The target is bacterial dihydrofolate reductase.

Target sequence, whose residues are cited without a prefix: MSKPRISIIVGAAENNVIGHKGDMPWKVSADLKNFKKITLGKPIIMGRKTFESIGRPLPGRRNIVITRNPDWKAEGVDVFPSLEAAIEATSDSEEVMIIGGGELYKIAMPMADRVYLTRIHANPQGDTWFPELPETIWKTTETSPIPGSEKDTASASFMVLERQ

Starting antibody Fv, with heavy (H:) and light (L:) chains each numbered sequentially: VH: QVQLVQSGAEVKKPGASVKVSCKASGYTSILSFFHWVRQAPGQGLEYMGWIFEVEGVTNYAQKFQGRVTMTRDTSISTVYMEVRRLRSDDTAVYYCATLTFSRAVWGQGTLVTVSS VL: DIVMTQSPSSLSASVGDRVTITCRASQNIYIWLHWYQHEPGKAPKLLIYAASNLAGGVTSRFSGSGSGTDFTLTISTLQPEDFATYYCLQVNRETFTFGGGTKVDIK

Modelled complex:
């Protein structure tokens, strides 16, 4: 069985904040086009709290939720007790997408091959962080600006990083 | 914190269309679903459908299929709901909302009156 | 679409009463039912999410129970501000569905 490429997609501030009290402390609307392009048609893997904050399965892709609660179920969702089990169950896919949250990003980071990063050019207060991406391990292979919107609270860049 | 601000009240004739806007201010997730709900005078809450803002994918309740179109403009954090071929029984207050499992944020509502 | 059958459609009660409202789903919706309080002219207010969890800022005299197809909202000691219409909402399927509502009137 071949192993899929394990990819992370995340929006993180300069100080690596990804959340505060269950919300993100910034707004960047233009990143949305990249999300669809990157994740559509691929399995997406998330923690239970992240799924519950979205409120329904994302259309057009296999939705996978990681939880240790064997009784947790939702329509349209495949449930696994661990990230490793979820990756094994997606061995026929070329790429799987880890979409959060913070605890799952920490678990995934040692095994991830690629990071699709929206870098928010701000330093907000937060209580949830994305792990460091040292340049000794991660090579930036694409950088592009994210076009501003009328009510954006910060500027942002889109980056693709590959494990060296 | 998220706020949803809707466009103002409208009076329309039967057969016309109405397009209600819903602008999100404050933070919203890139994974936000925007829902539309209406309440006609003397009636209960009626679910109309949703739009997945980031991708523009929509799903409509069976009753509204074919007459309702939901769209969005991500650059201004705004979603739209249009009802075509209006009838007098489309008179209602129309709400947009973000409805997650643990949180709900509602717009202030938009009264649409359909009369000759 | 899933049909939500809510009962009663209305009730009269006094301050201090215990009030029970039920919803039944036409199909298994696991725990994915929410309860809302609604006053005309205002946006709906989330009371209970995922069958039994109290929403932020909601008084503990509200409680919810049930799973599968049968769900209950309870107000343990009715207060003057609780006279409103209550709706269940299933959030399990592609399209959400409200129950018909229960109007709670002062006796």
């Amino acid at each position: 069985m071949s192993k899929p490429r394990i990819s992370i997609i995340v929006g993180a501030a300069e100080n690596n904040v990804i959340g505060h009290k269950g919300d993100m402390p910034w707004k960047v609307s233009a990143d949305l086009k990249n999300f669809k392009k990157i994740t559509l048609g691929k399995p997406i893997i998330m923690g239970r709290k992240t799924f519950e904050s979205i409120g329904r399965p994302l259309p057009g892709r296999r939705n996978i939720v990681i939880t240790r609660n064997p009784d947790w179920k939702a329509e349209g969702v495949d449930v696994f007790p661990s990230l490793e089990a979820a990756i094994e169950a997606t061995s026929d896919s070329e790429e799987v997408m880890i979409i959060g949250g913070g605890e799952l990003y920490k678990i995934a980071m040692p095994m991830a091959d690629r990071v699709y990063l929206t870098r928010i050019h701000a330093n907000p207060q937060g209580d949830t962080w994305f792990p460091e991406l040292p340049e000794t391990i991660w090579k930036t292979t694409e950088t592009s600006p994210i076009p501003g919107s009328e009510k954006d609270t910060a500027s942002a860049s889109f980056m693709v990083l590959e494990r060296q | 914190q998220v706020q949803l601000v809707q466009s103002g009240a409208e009076v329309k004739k039967p057969g016309a269309s109405v397009k209600v806007s819903c602008k999100a201010s404050g933070y919203t997730s890139i994974l936000s679903f925007f829902h539309w709900v209406r309440q006609a005078p003397g009636q209960g809450l009626e679910y109309m459908g949703w739009i997945f803002e980031v991708e523009g994918v929509t799903n409509y309740a069976q009753k509204f299929q074919g007459r309702v179109t939901m769209t969005r403009d991500t650059s201004i954090s705004t979603v739209y709901m249009e009802v075509r071929r209006l009838r007098s029984d489309d008179t209602a207050v129309y709400y947009c909302a973000t409805l997650t499992f643990s949180r709900a944020v509602w717009g202030q509502g938009t009264l649409v009156t359909v009369s000759s | 679409d899933i049909v939500m059958t809510q009962s009663p459609s209305s009730l009269s009660a006094s301050v201090g009463d215990r009030v029970t409202i039920t919803c039944r789903a036409s199909q298994n919706i696991y725990i994915w039912l929410h309860w809302y309080q609604h006053e005309p002219g205002k946006a709906p207010k989330l009371l209970i999410y995922a069958a039994s969890n109290l929403a932020g800022g909601v008084t503990s005299r509200f409680s919810g129970s049930g799973s599968g197809t049968d769900f209950t909202l309870t107000i343990s000691t009715l207060q003057p501000e609780d006279f409103a219409t209550y709706y269940c909402l299933q959030v399990n399927r592609e399209t959400f569905t409200f129950g018909g509502g229960t109007k709670v009137d002062i006796k």

All structures and outcomes described here are computed predictions, and none has been measured.

The first round makes the change L:R93K in CDR-L3, where the arginine rests against E75. According to the prediction, this makes the binder no better or worse at holding the target. The lysine adds a salt bridge to E75, perhaps offset by the cost of desolvating the charges, and the starting design is retained.

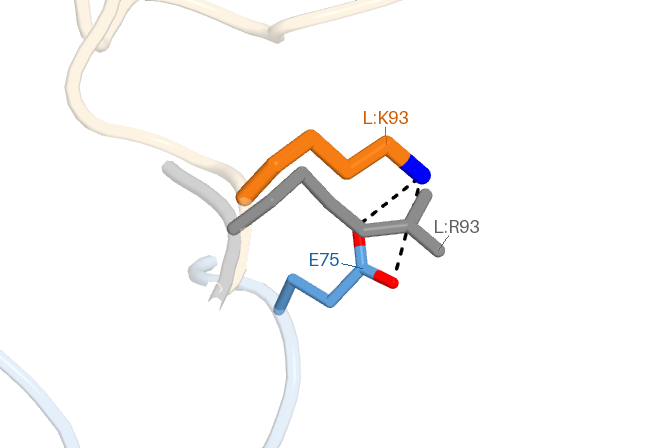
L:R93K beside E75, with the old side chain in gray, the new one in orange and the target in blue. Dashes in these pictures mark polar contacts in a single prediction; only those that persist from model to model count as bonds in the text.

Round 2 tests H:W50E + H:F52I + H:E55D + L:Y30K. In CDR-H2, H:W50 lies against R56, H:F52 covers L58 and P59, and H:E55 touches K36 and pairs with R61; in CDR-L1, L:Y30 meets K73. With these changes, the binder's hold is predicted to loosen greatly, and they are dropped. No reliable pose emerges, so contacts cannot explain the result, although lost aromatic surface is a plausible cause.

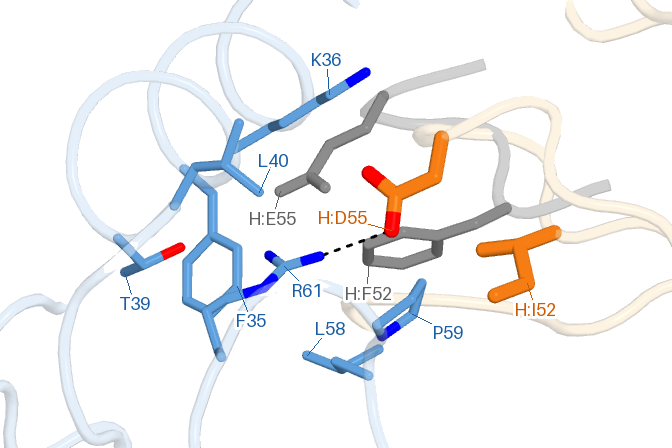
H:E55D and H:F52I with K36, L58, P59 and R61.

Round 3 combines H:I30F + L:R93K + L:F96P. H:I30 in CDR-H1 contacts the helical residues L32 and F35, L:R93 touches E75, and L:F96 grazes G55. Set against the starting design, the variant shows superior predicted binding and becomes the best design so far. H:F30 additionally reaches M24, L:K93 pairs with E75, and L:P96 skims R56. Both L:K93 and L:E94 gain backbone hydrogen bonds to R56, while H:W50 picks up P59. A better-seated CDR-L3 may contribute, but no single change can be credited.

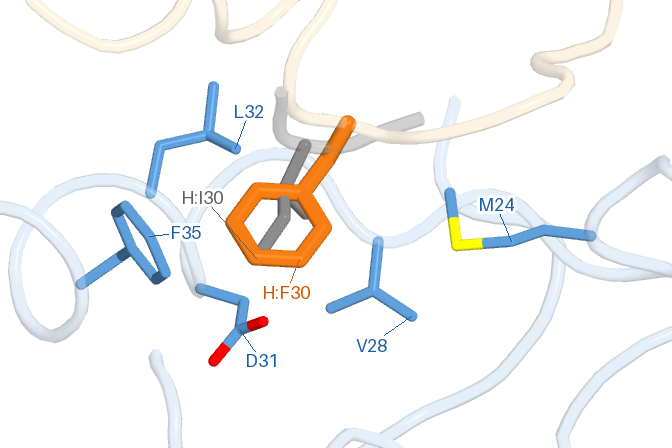
H:I30F among M24, L32 and F35.

Round 4 applies H:F30I + L:K93Y + L:E94Y, replacing the ring against M24, L32 and F35, the lysine paired with E75, and a glutamate whose backbone bonds to R56. Introducing them leaves the computed affinity essentially unchanged, and they are not kept. Isoleucine reaches the same partners, and L:Y93 leans on E75 without a salt bridge. Both tyrosines preserve the backbone bonds to R56, which may explain the tolerance.

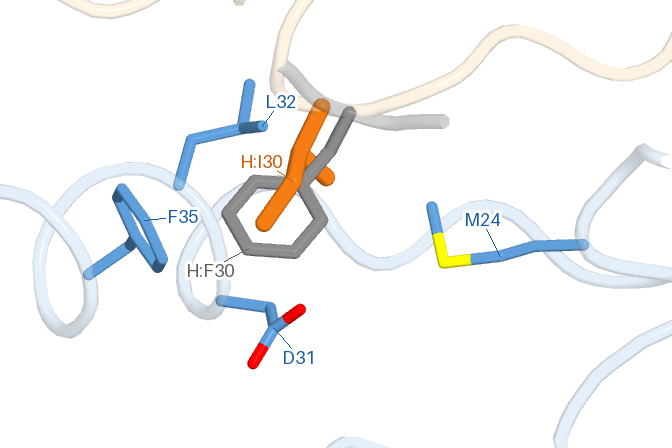
H:F30I with M24, D31, L32 and F35.

Round 5 makes the single change H:S102I in CDR-H3, where serine has no persistent contact. With isoleucine in place, the target is predicted to be engaged far better than by the best design so far, and the change is carried forward. H:I102 settles against E52 and S53. Nearby, H:T100 gains contact with I54 and a hydrogen bond to the E52 backbone, and H:F101 reaches A74, although H:W50 loses P59. The larger, nonpolar side chain probably covers unused helix surface and steadies the loop.

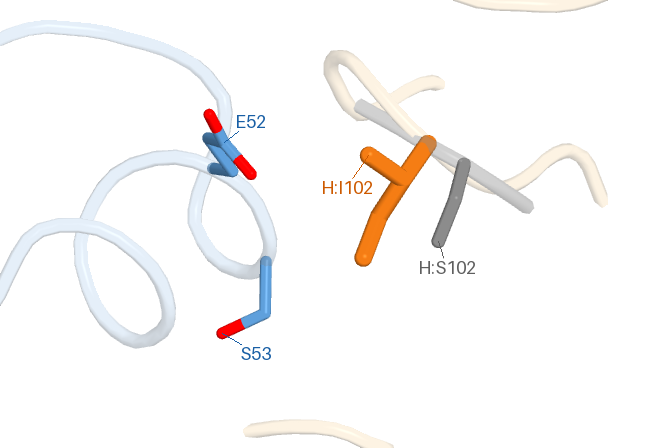
H:S102I beside E52 and S53.

Round 6 tests H:F101L + L:E94S + L:T95I. H:F101 contacts F51, E52, G55 and A74 and shares a main-chain hydrogen bond with E52; the L:E94 backbone bonds to R56, which L:T95 only brushes. The prediction makes this binder no better or worse at holding the target, so it is set aside. Leucine gives up A74 and H:I102 loses S53, but the remaining packing and both backbone bonds survive, apparently sufficing.

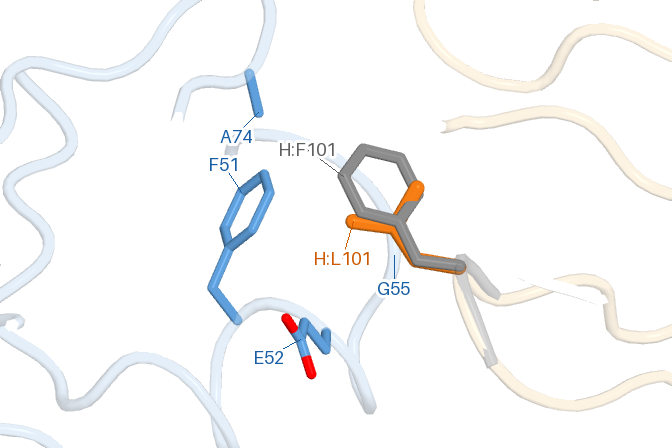
H:F101L with F51, E52, G55 and A74.

Round 7 introduces L:W32L in CDR-L1, where tryptophan lies against E52, W72 and A74 and hydrogen-bonds to the K73 backbone. With leucine present, the binder's grip is expected to stay about the same, and tryptophan is retained. Leucine keeps only A74, and CDR-H3 also sheds contacts with E52 and A74. The contacts do not explain why these losses cost so little.

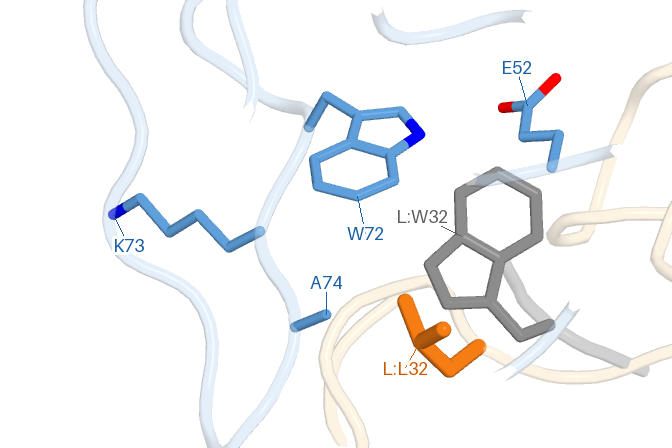
L:W32L with E52, W72, K73 and A74.

Round 8 combines H:T28I + H:F52M + L:Y30G. H:T28 skims G22, D23 and M24, H:F52 covers L58 and P59, and L:Y30 rests on K73 and A74. Compared with the best design so far, the variant has far inferior predicted binding and is discarded. H:I28 grazes K27 and methionine keeps the ring's partners, but glycine makes no lasting contact. Hydrogen bonds from H:T100 to E52 and L:V91 to R56 also disappear. Removing the tyrosine is a plausible cause, though not an isolated one.

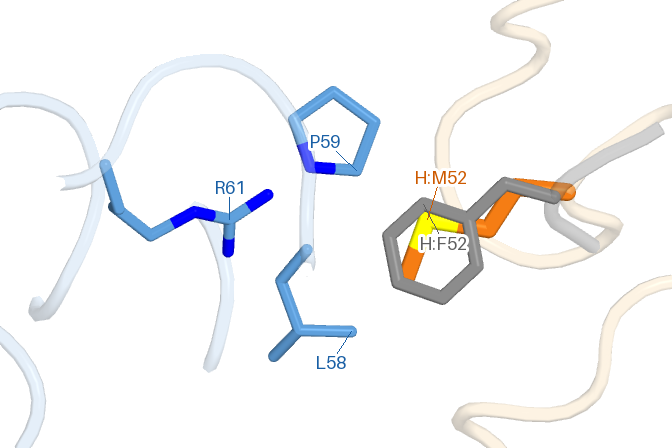
H:F52M beside L58, P59 and R61.

Round 9 applies H:W50I + L:Y30V + L:P96M, replacing the tryptophan against R56, the tyrosine on K73 and A74, and the proline at the edge of R56. Introducing them sharply decreases the computed affinity, and none is kept. H:I50 still meets R56, L:M96 hardly does, and L:V30 retains only K73. H:F33 loses P59, and a backbone bond to R56 shifts from L:E94 to L:N92. Smaller branched side chains may be poor substitutes for the broad rings.

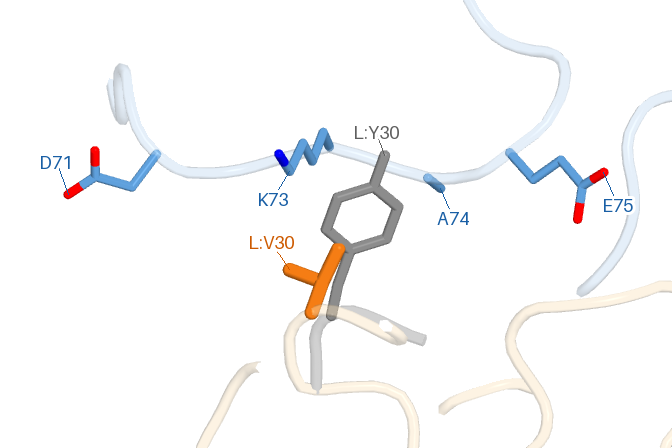
L:Y30V with D71, K73, A74 and E75.

Round 10 tests H:E55Y + L:Y30E + L:E94Y. Beforehand, H:E55 touches K36 and pairs with R61, L:Y30 covers K73 and A74, and the L:E94 backbone bonds to R56. With these changes in place, modelled engagement is far worse, and the best design so far stands. H:Y55 contacts K36 and R61 but trades the salt bridge for hydrogen bonds to T39 and R61, while L:E30 loses A74. Since L:E94Y keeps its bond and is tolerated in round 4, suspicion falls on the other two changes.

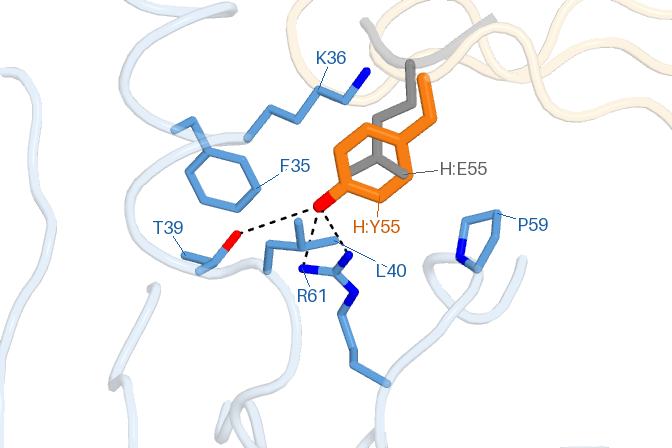
H:E55Y among K36, T39 and R61.

Round 11 brings together H:F101L + L:N92D + L:E94S. Alongside the ring on F51, E52, G55 and A74 and the backbone partner of R56, this alters an asparagine that touches E75 and bonds to its backbone. According to the prediction, the binder holds the target about equally well, and the changes are not adopted. H:L101 and L:S94 behave as in round 6. Aspartate preserves the hydrogen bond, which may make its like charge near E75 tolerable.

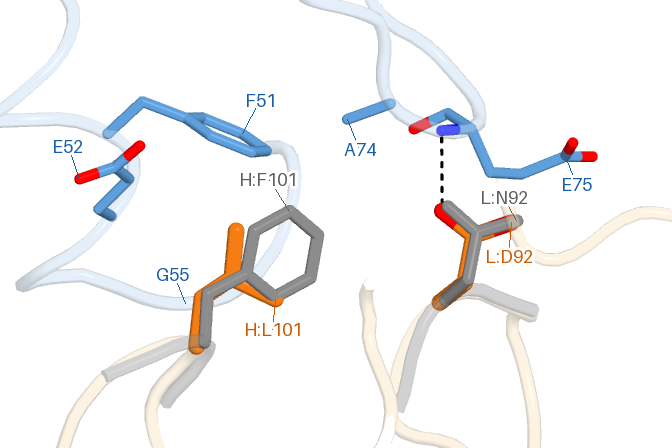
H:F101L and L:N92D with F51, E52, G55, A74 and E75.

Round 12 applies H:V54A + H:F101L + L:I31K + L:V91L. H:V54 touches L32, H:F101 has the contacts just described, L:I31 has no stable partner, and the L:V91 backbone bonds to R56. When all four are present, the binder's hold is predicted to tighten, and this becomes the best design so far. H:A54 and L:L91 keep their predecessors' contacts, L:K31 brushes W72, H:L101 loses A74, and H:T100 loses its bond to E52. These contacts do not account for the gain, which belongs to the combination.

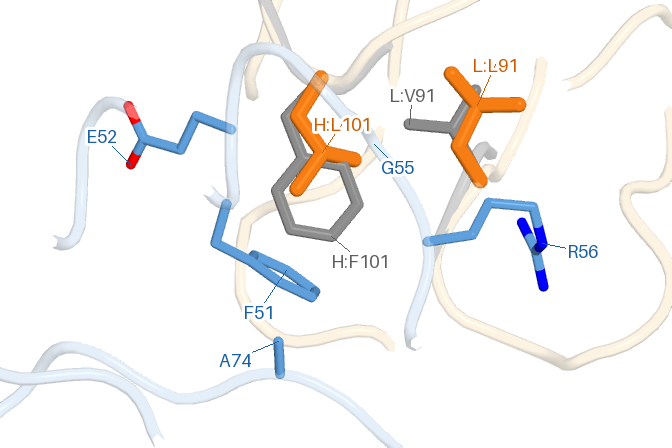
H:F101L and L:V91L with F51, E52, G55, R56 and A74.

Round 13 makes the change H:F30A, where the ring now lies against M24 and F35. Set against the best design so far, the variant is indistinguishable in predicted binding, and phenylalanine stays. Alanine only skims M24 and L32, suggesting that bulk here contributes little in this background.

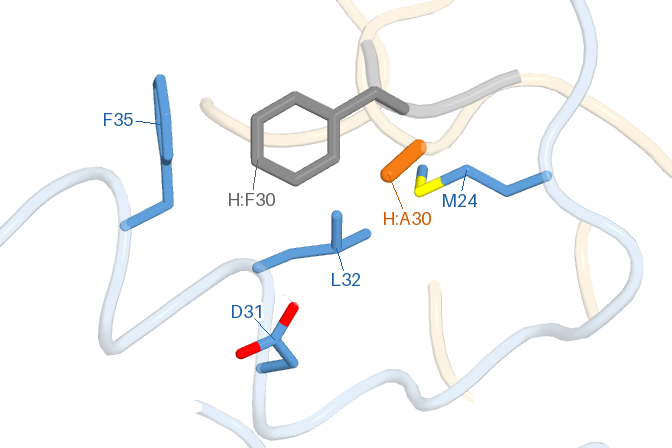
H:F30A with M24, D31, L32 and F35.

Round 14 tests H:T100G + L:L91V + L:N92S. H:T100 sits against S53 and I54, the L:L91 backbone bonds to R56, and L:N92 bonds to the E75 backbone. Introducing these changes decreases the predicted affinity, so they are dropped. Valine keeps the R56 bond, but glycine and serine make only glancing contacts. Lost helix packing, a more flexible CDR-H3 or the missing E75 bond could each be responsible.

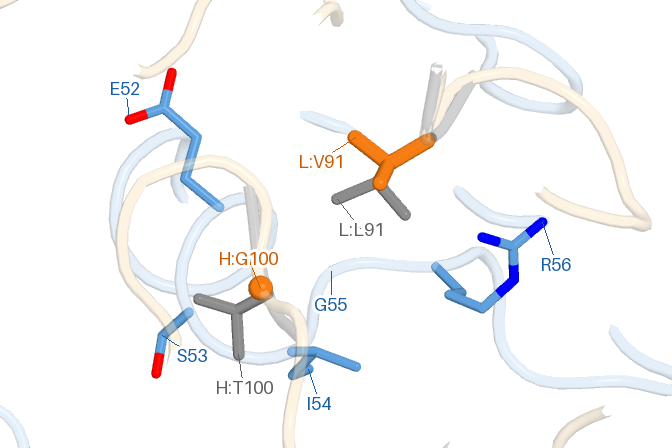
H:T100G and L:L91V with the target segment from E52 to R56.

Round 15 introduces H:Y27N in CDR-H1, where tyrosine now only grazes W26 and K27. With asparagine in place, the target is predicted to be engaged about as well as before, and the change is not kept. H:N27 meets M24 and P25, and H:T28 gains a hydrogen bond to K27, so extra contacts along this loop appear to be worth little.

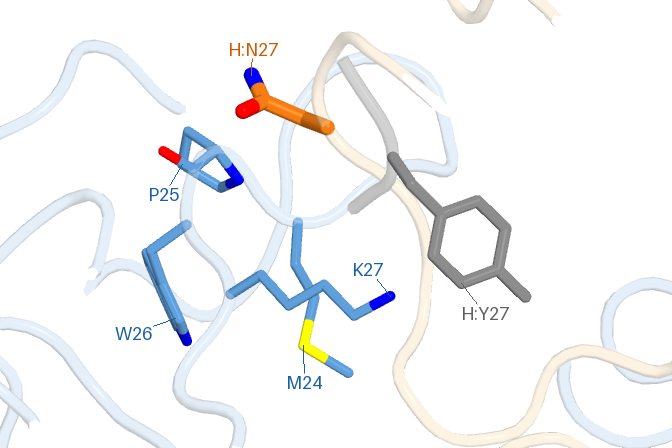
H:Y27N beside M24, P25, W26 and K27.

Round 16 combines H:S29T + H:F30L + H:T100R + H:I102Q. H:S29 has no lasting contact, H:F30 touches M24 and F35, and H:T100 and H:I102 together cover E52 to I54. The prediction makes this binder worse at holding the target, and it is rejected. H:T29 makes only glancing contacts, while H:L30 meets M24, L32 and F35. Arginine pairs with D23 and hydrogen-bonds to G22 and S53, but glutamine disengages. The new polar bonds probably fail to repay the lost isoleucine packing, consistent with round 5.

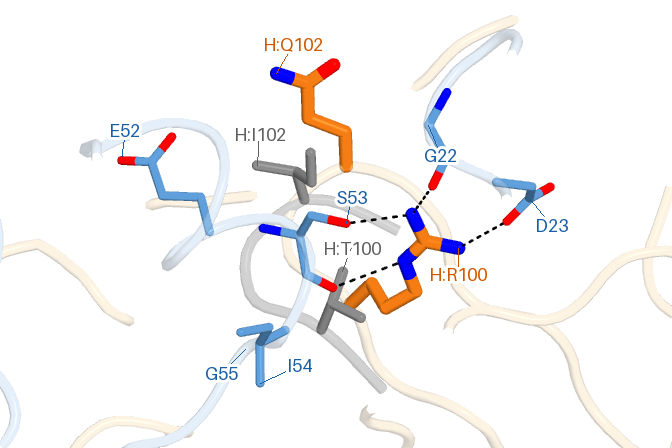
H:T100R and H:I102Q with G22, D23, E52, S53 and I54.

Round 17 makes the change H:L31F in CDR-H1, where leucine nestles among F35, I54 and L58. With phenylalanine present, the binder's hold is expected to remain much the same, and leucine is retained. The ring meets the same partners, suggesting that this hydrophobic patch accepts more bulk without rewarding it.

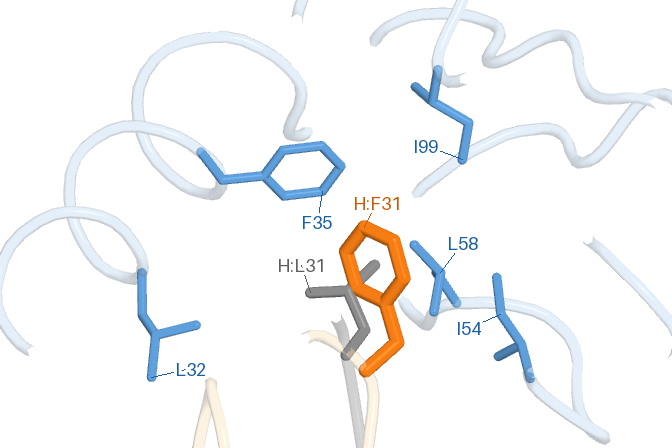
H:L31F among L32, F35, I54, L58 and I99.

The best design overall is that of round 12, which carries H:I30F + H:V54A + H:F101L + H:S102I + L:I31K + L:V91L + L:R93K + L:F96P. It is predicted to bind far better than the starting design, and its interface is modelled with confidence.

Final sequence: VH: QVQLVQSGAEVKKPGASVKVSCKASGYTSFLSFFHWVRQAPGQGLEYMGWIFEAEGVTNYAQKFQGRVTMTRDTSISTVYMEVRRLRSDDTAVYYCATLTLIRAVWGQGTLVTVSS VL: DIVMTQSPSSLSASVGDRVTITCRASQNIYKWLHWYQHEPGKAPKLLIYAASNLAGGVTSRFSGSGSGTDFTLTISTLQPEDFATYYCLQLNKETPTFGGGTKVDIK

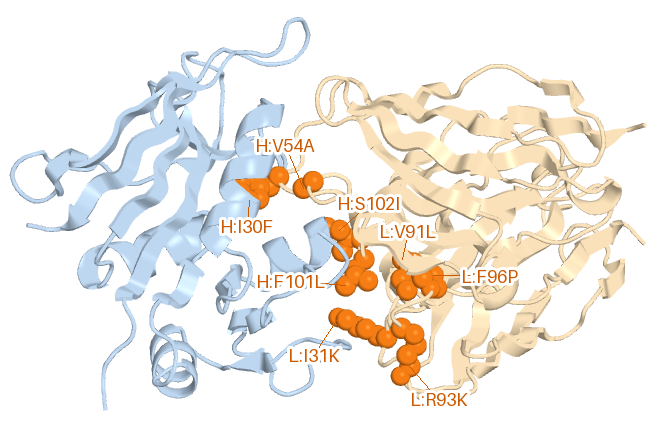
The final complex, with the target in pale blue, the binder in pale orange and side chains that differ from the start as orange spheres.

The predictions favor, most clearly, close packing by CDR-H3 on the helix from F51 to I54. Isoleucine at H:102 is the only gain traced to a single change, and it is accompanied by threonine at H:100 and either leucine or phenylalanine at H:101. The neighbouring patch of F35, I54 and L58 likewise accepts leucine or phenylalanine at H:31. Combinations that put glycine at H:100, or arginine there with glutamine at H:102, fare worse.

The predictions also favor keeping tyrosine at L:30 against K73 and A74, aromatic rings at H:50 and H:52 over the loop from R56 to P59, and glutamate at H:55 opposite R61. Every large loss replaces L:Y30 together with at least one of these CDR-H2 residues, so their separate contributions are unresolved and such replacements are best avoided. CDR-L3 holds R56 mainly through its backbone and tolerates varied side chains at L:93 and L:94, while asparagine or aspartate at L:92 preserves the bond to E75. The changes tested at H:27, H:30 and L:32 matter little on their own, and an added salt bridge or hydrogen bond is no assurance of stronger predicted binding.